Side-chain edits to a nanobody designed against an AA1-like domain

The nanobody covers a largely nonpolar surface of strands and adjoining loops on an AA1-like domain-containing protein from Hyphomicrobiales. All structures and binding effects described here are predicted by computation, and none has been measured in the laboratory.

Target sequence: MKLIASLLASTPLAAMPSLSVHAECRFSPFSFFPDRNDSVRVEVATDTNSFCDNSFREGPGYKFTKISVVSAPPHGIIATLGPMHYAYHALPNFKGTDQYTLKACAVVQGRHGCSTLTYVVTVQ

Starting nanobody sequence: QVQLQESGGGLVQAGGSLRLSCAASGRTSGLLAMGWFRQAPGKEREFVATITWLFPGTYYTDSVKGRFTISRDNAKNTVYLQMNSLKPDDTAVYYCAADDYNAFNLYDDEDFSYWGQGTQVTVSS

Here is the predicted structure of the unmutated complex.
């Protein structure tokens, strides 16, 4: 029998989003690791009357340097508002599925890397 | 094609105020953002402020927050930059910019497709 001893409340070095209040925009829980150059998929639910404003969370030894758009959403608009802030809004009157992909780059404990985040959006 | 025309620049004493205007004409129905960039002598052009049509909110570079206010008049396709408490460091040519692409960085002038000719703002001490 193998026991995994978790002796400390270890803080993962994963980046996690901060949610804006008062938007009818919901993100699935997710985390990512820029220093491992990982790729993650995020599910988003929103409507045509809301925008999805979001920021990543920084911590000691964990600084975001840039967000870039890898794939634009064919049925929406994506804007980056700084190295860790971005916002999405579906085009007027669109309902269905949309998708966009961001590359988020950070320095984590002195190591530079970038995660690829694919957002799959359901617009109701 | 979109054309942008700035106005309202000039000479002002430190602590004073100016209001810049940028009128958009042409095929404006697709515009998604408008904003202001500035270029001081010997420096690269830098972001000042942006307003969008679909997102609520306005965005500012740190050095102008609390002093500058960007606003828009949708009926006139015009954005304004109210500049208060002006400092000599605000001296620059101010450019209006606009974009109609659905993926952009609001801080990056390379992402804006349309540009005005610029208006000079000079703040004397």

Numbering is sequential along each chain and follows no antibody scheme. In the starting model, binder residues N102, F104 and L106 of CDR3 run alongside a target strand, making backbone hydrogen bonds to target I78 and T80. CDR2 lies against target F51, I77, L81, A87 and H89, and L32 of CDR1 also meets target I77. Each trial edits the binder and is compared with the working design, the best one so far.

Trial 1, L32A/P56G/L106A, scores below the starting design. The edits shorten CDR1 and CDR3 leucines that rested on target I77 and L81, respectively, and remove a CDR2 proline that touched target F51. The variant cannot be placed on the target with confidence, so its contacts are unknown. Lost nonpolar surface and a more flexible CDR2 are plausible causes, but the edits cannot be separated. The starting design is kept.

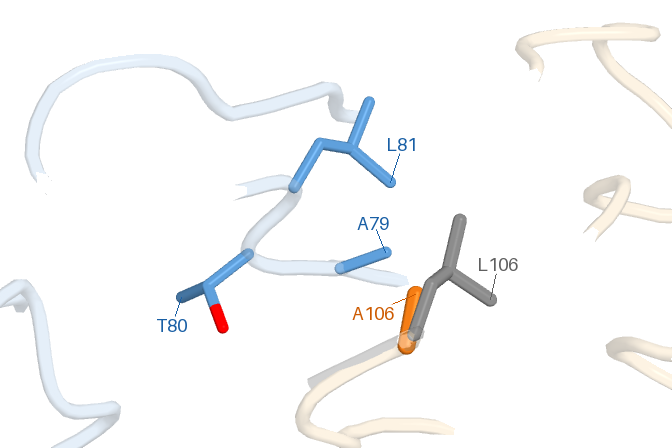
L106A is shown beside target A79, T80 and L81, with the old side chain gray, the new one orange and target residues blue, as in all close-ups. Each close-up shows one of several predicted models, with close polar atoms joined by dashes; some don't hold up in repeat predictions, and the text doesn't count them.

Trial 2, T52L/G57R/F112Y, is strongly favored by the calculation. None of the original residues had a stable contact. In CDR2, L52 and R57 now both lie against target F51, and R57 forms a salt bridge with target D53. Arginine suits this spot, since its long stem can cover an aromatic ring while its charged tip reaches an acid. Y112 in CDR3 stays off the target. Elsewhere, binder F55 takes over from L54 on target I77, and binder Y107 loses a hydrogen bond to the backbone of target L81. The new CDR2 contacts probably explain the gain, though neither is tested alone. All three edits enter the working design.

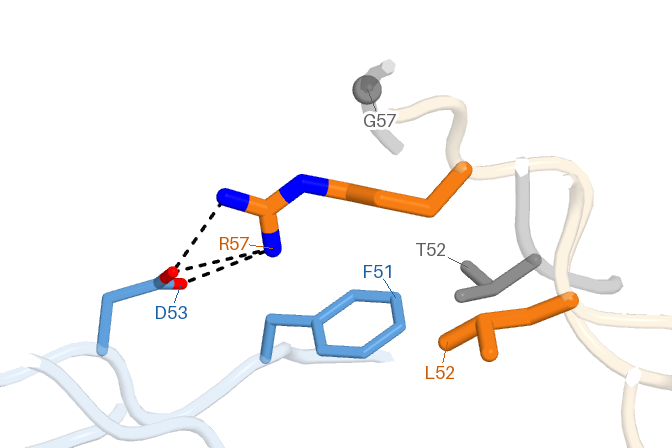
G57R and T52L are shown with target F51 and D53.

In trial 3, S29F/W53L/R57G/S113D is computed to be unfavorable. Returning CDR2 position 57 to glycine removes both the contact with target F51 and the salt bridge to target D53. Binder positions 29, 53 and 113 make no lasting contact before or after. Loss of the arginine is the most direct explanation, although replacing the large W53 could also alter how CDR2 is supported. The edits are dropped.

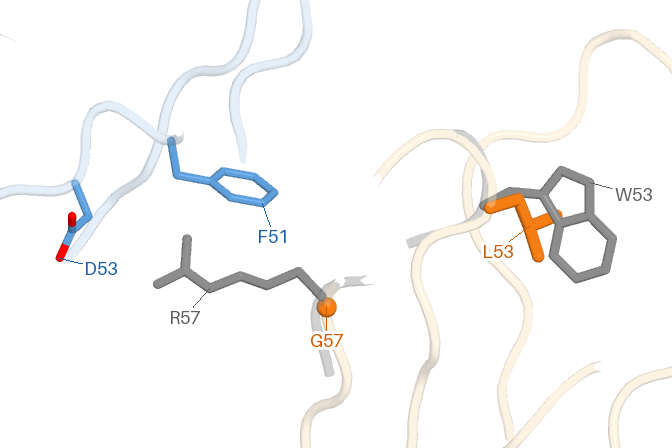
R57G and W53L are shown with target F51 and D53.

Trial 4, F55I/Y59H/N102L/L106A, scores far below the working design. In CDR3, the side chain of N102 hydrogen bonds to the backbone of target P73 and G76 and lies against target I77. Leucine has no polar group for those bonds and keeps only the main-chain link to target I78. A106 still bonds to target T80 but no longer reaches A79 or L81. In CDR2, I55 retains target F51 and H89 but gives up I77 and P92, while H59 stays on target L81 and adds a hydrogen bond to its backbone. Binder L52 also leaves target F51, and L54 returns to I77. The losses appear to outweigh the additions, and no edit is kept.

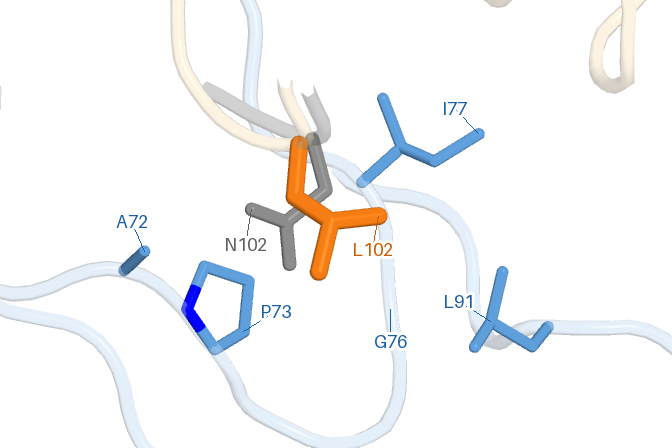
N102L is shown with target A72, P73, G76, I77 and L91.

The calculation disfavors A103W in trial 5. This CDR3 alanine sits against target V69 and A72, and tryptophan touches the same residues without gaining a partner. The contacts alone do not explain the decline, but a bulky ring may be hard to accommodate between residues that hydrogen bond to the target strand. Alanine stays.

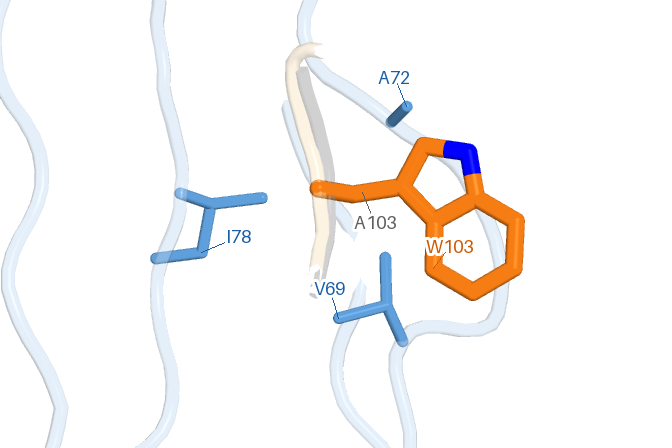
A103W is shown with target V69, A72 and I78.

Trial 6 combines R57K/Y59L/F104M/Y107F and scores below the working design. K57 still lies on target F51 but lacks the salt bridge to target D53, so a positive charge does not by itself reproduce the interaction made by arginine. The other contacts persist: L59 on target L81, M104 bonded through its backbone to target I78 and T80, and F107 on target L81 and G82. The missing salt bridge is a likely contributor, though subtler changes in fit may also count. The variant is set aside.

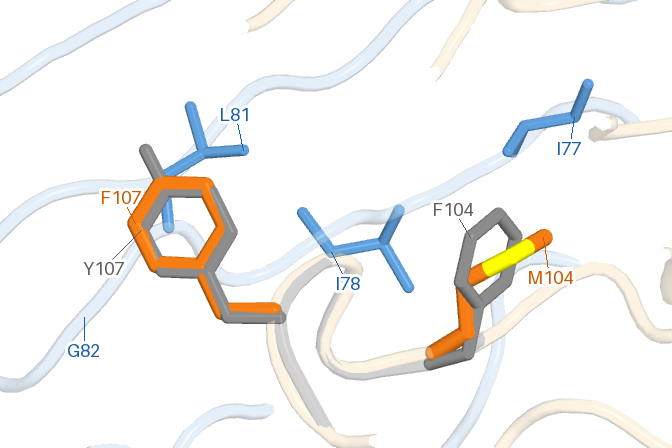
F104M and Y107F are shown with target I77, I78, L81 and G82.

In trial 7, L106V is computed to be highly favorable. Valine at this CDR3 position keeps the backbone hydrogen bond to target T80 and the contact with L81, while giving up the one leucine made with A79. No added contact accounts for so large a gain. Valine branches close to the backbone and prefers an extended conformation, so it may steady the pairing with the target strand while still reaching L81, which alanine failed to do in trial 4. V106 joins the working design.

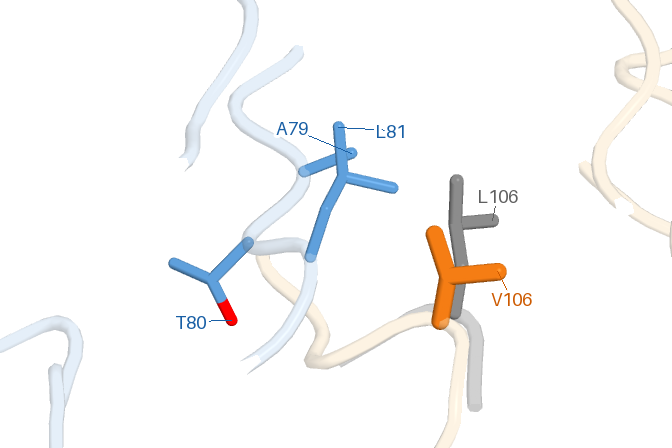
L106V is shown with target A79, T80 and L81.

Y59G, in trial 8, is strongly disfavored by the calculation. The CDR2 tyrosine lies against L81 in a target loop, and glycine leaves no stable contact there. The single edit shows that this position matters, probably because the ring helps bury the target leucine. Glycine may also loosen the binder's backbone. Y59 is retained.

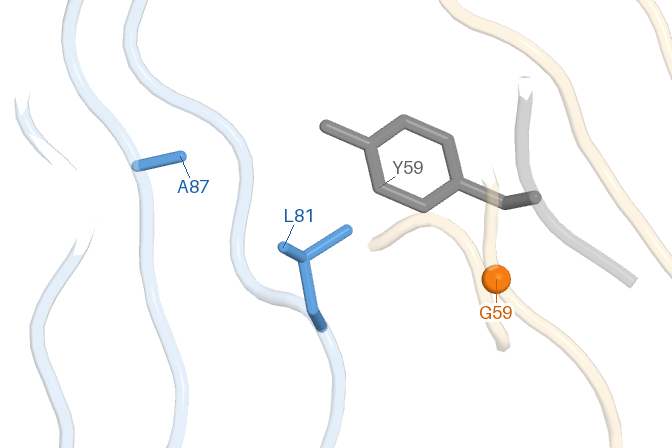
Y59G is shown with target L81 and A87.

Trial 9, T58R, scores about level with the working design. Although this CDR2 position lies between the interface residues R57 and Y59, neither threonine nor arginine engages the target. The added charge apparently finds no partner, and the edit is not adopted.

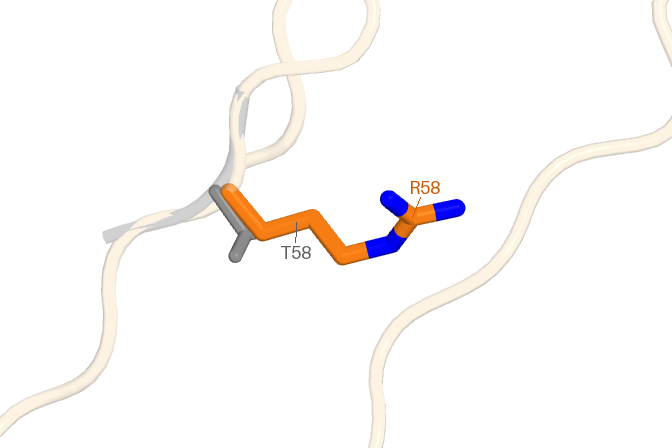
T58R is shown with no target residue close enough to be drawn.

Trial 10, S29F/P56D/D99T/D111S, is favored by the calculation. The edits span all three CDRs, yet none of these positions holds a contact in either design, P56 having lost its initial one with target F51. Nearby, binder F104 gains a contact with target A79, and binder A103 loses one with target A72. These shifts do not clearly explain the improvement, which may come from altered loop shape or charge. All four edits are carried forward, with no individual credit.

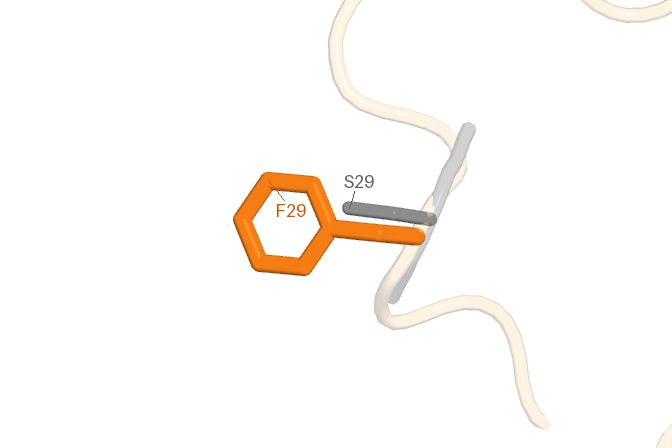
S29F is shown with no target residue near enough to appear.

In trial 11, Y101R is computed to be roughly neutral. The CDR3 tyrosine only grazes target A72, and arginine makes no persistent contact, while binder A103 regains its contact with A72. Position 101 seems peripheral to the interface. The working design keeps Y101.

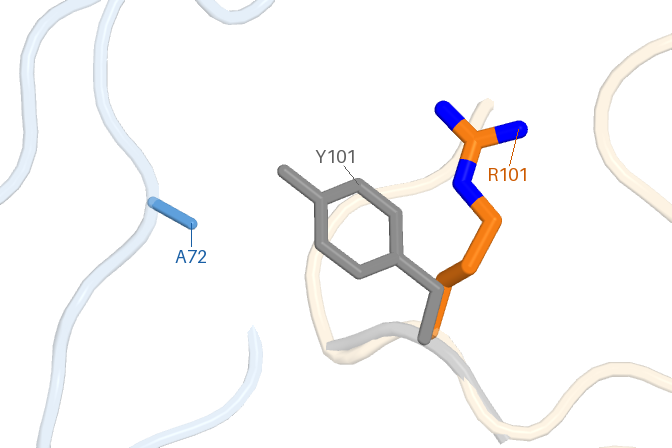
Y101R is shown with target A72.

Trial 12, L52M/F55G/F104Q, is computed to be highly unfavorable. In the working design, L52 touches target F51, F55 spans target F51, I77, H89 and P92, and F104 rests on target A79 while its backbone pairs with the strand. The variant has no reliable modelled position on the target. Removing the F55 ring and putting a polar amide at 104 could each undermine a nonpolar interface, but their effects cannot be told apart from each other or from L52M. None is kept.

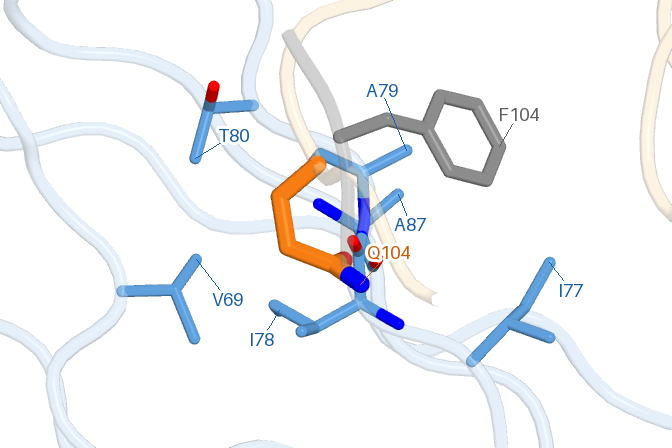
F104Q, with the variant laid onto the earlier design's pose, is shown with target V69, I77, I78, A79, T80 and A87.

The calculation disfavors L54D/F55Y/N105P in trial 13. In CDR2, L54 rests on target P92, which the charged D54 only brushes. Y55 keeps target F51, I77 and H89 and adds a hydrogen bond to the backbone of target A90, but loses P92. In CDR3, N105 lightly touches target T80 and G82, and proline only T80. Binder Y107 also leaves target G82, while A103 regains A72. Poorer cover of target P92 or a proline distorting the paired CDR3 segment may outweigh the new bond. The working design is unchanged.

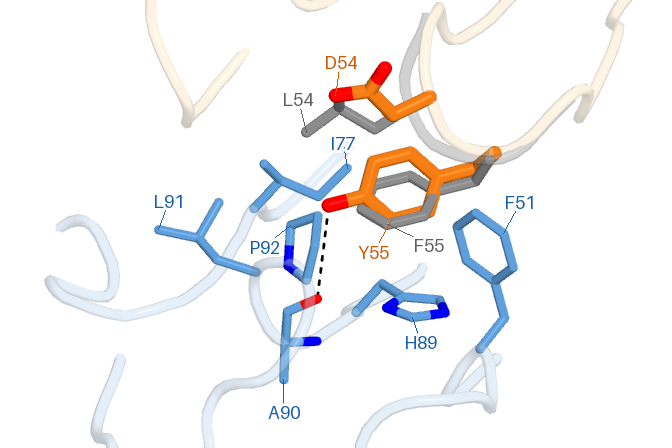
F55Y and L54D are shown with target F51, I77, H89, A90, L91 and P92.

Trial 14, F104M, scores about the same as the working design. Methionine preserves the backbone hydrogen bonds to target I78 and T80 and the contact with A79. A flexible nonpolar side chain thus appears to serve as well as the ring, which suggests that the decline in trial 6 came from its other edits. F104 stays.

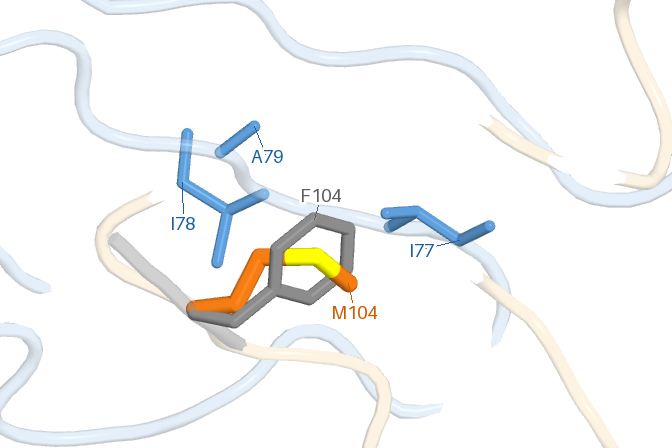
F104M is shown with target I77, I78 and A79.

In trial 15, N102Y is computed to be unfavorable. Like leucine in trial 4, tyrosine keeps the main-chain bond to target I78 but loses the hydrogen bonds to target P73 and G76 and the contact with I77. Both results suggest that this site suits a short amide able to reach the target backbone. N102 is retained.

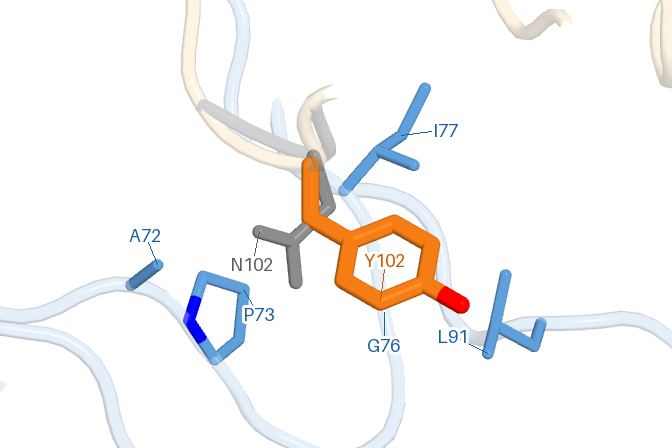
N102Y is shown with target A72, P73, G76, I77 and L91.

Trial 16, Y101I, is neither favored nor disfavored by the calculation. Isoleucine gives up the faint contact with target A72 and makes no other. As with arginine, the result suggests that this side chain contributes little, and the edit is not adopted.

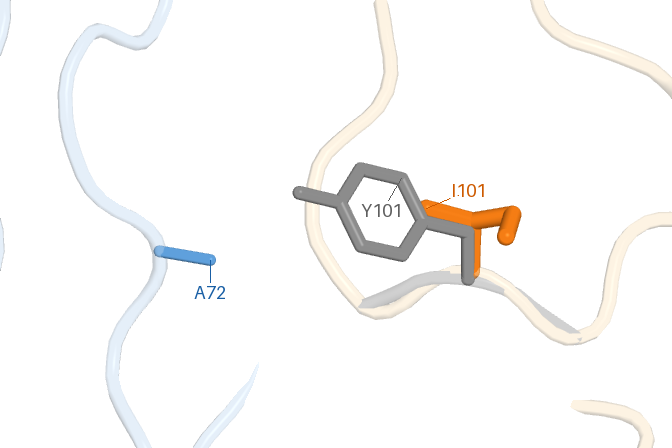
Y101I is shown with target A72.

The best design overall is that of trial 10, carrying S29F/T52L/P56D/G57R/D99T/L106V/D111S/F112Y. It scores far above the starting nanobody, and its interface is predicted with confidence.

Final nanobody sequence: QVQLQESGGGLVQAGGSLRLSCAASGRTFGLLAMGWFRQAPGKEREFVATILWLFDRTYYTDSVKGRFTISRDNAKNTVYLQMNSLKPDDTAVYYCAATDYNAFNVYDDESYSYWGQGTQVTVSS

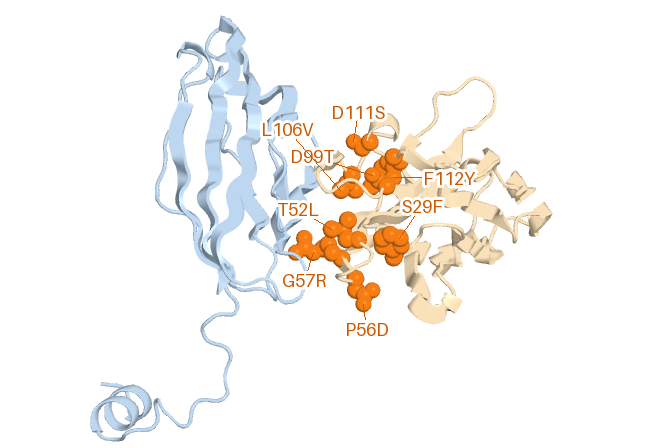
The final complex is shown with the target pale blue, the binder pale orange and the side chains that differ from the start as orange spheres.

Against this target, the predictions favor a CDR3 whose residues 102, 104 and 106 pair with the backbone of target I78 and T80. They prefer asparagine at 102 for the backbone of target P73 and G76, a small residue at 103 against V69, phenylalanine or methionine at 104 over A79, and valine at 106. Target L81 is covered by binder V106, Y59 and Y107, with direct support for keeping a substantial side chain at 59. On evidence from combined edits, the predictions also favor L52, F55 and R57 around target F51, with the arginine reaching target D53 and the phenylalanine extending to I77, H89 and P92. Binder L32 and L54 complete the nonpolar cover of target I77 and P92. The edits to avoid are glycine at 59, tryptophan at 103 and loss of the amide at 102, and probably any that break the salt bridge or shrink the nonpolar contacts. The substitutions tried at 58 and 101 make little computed difference.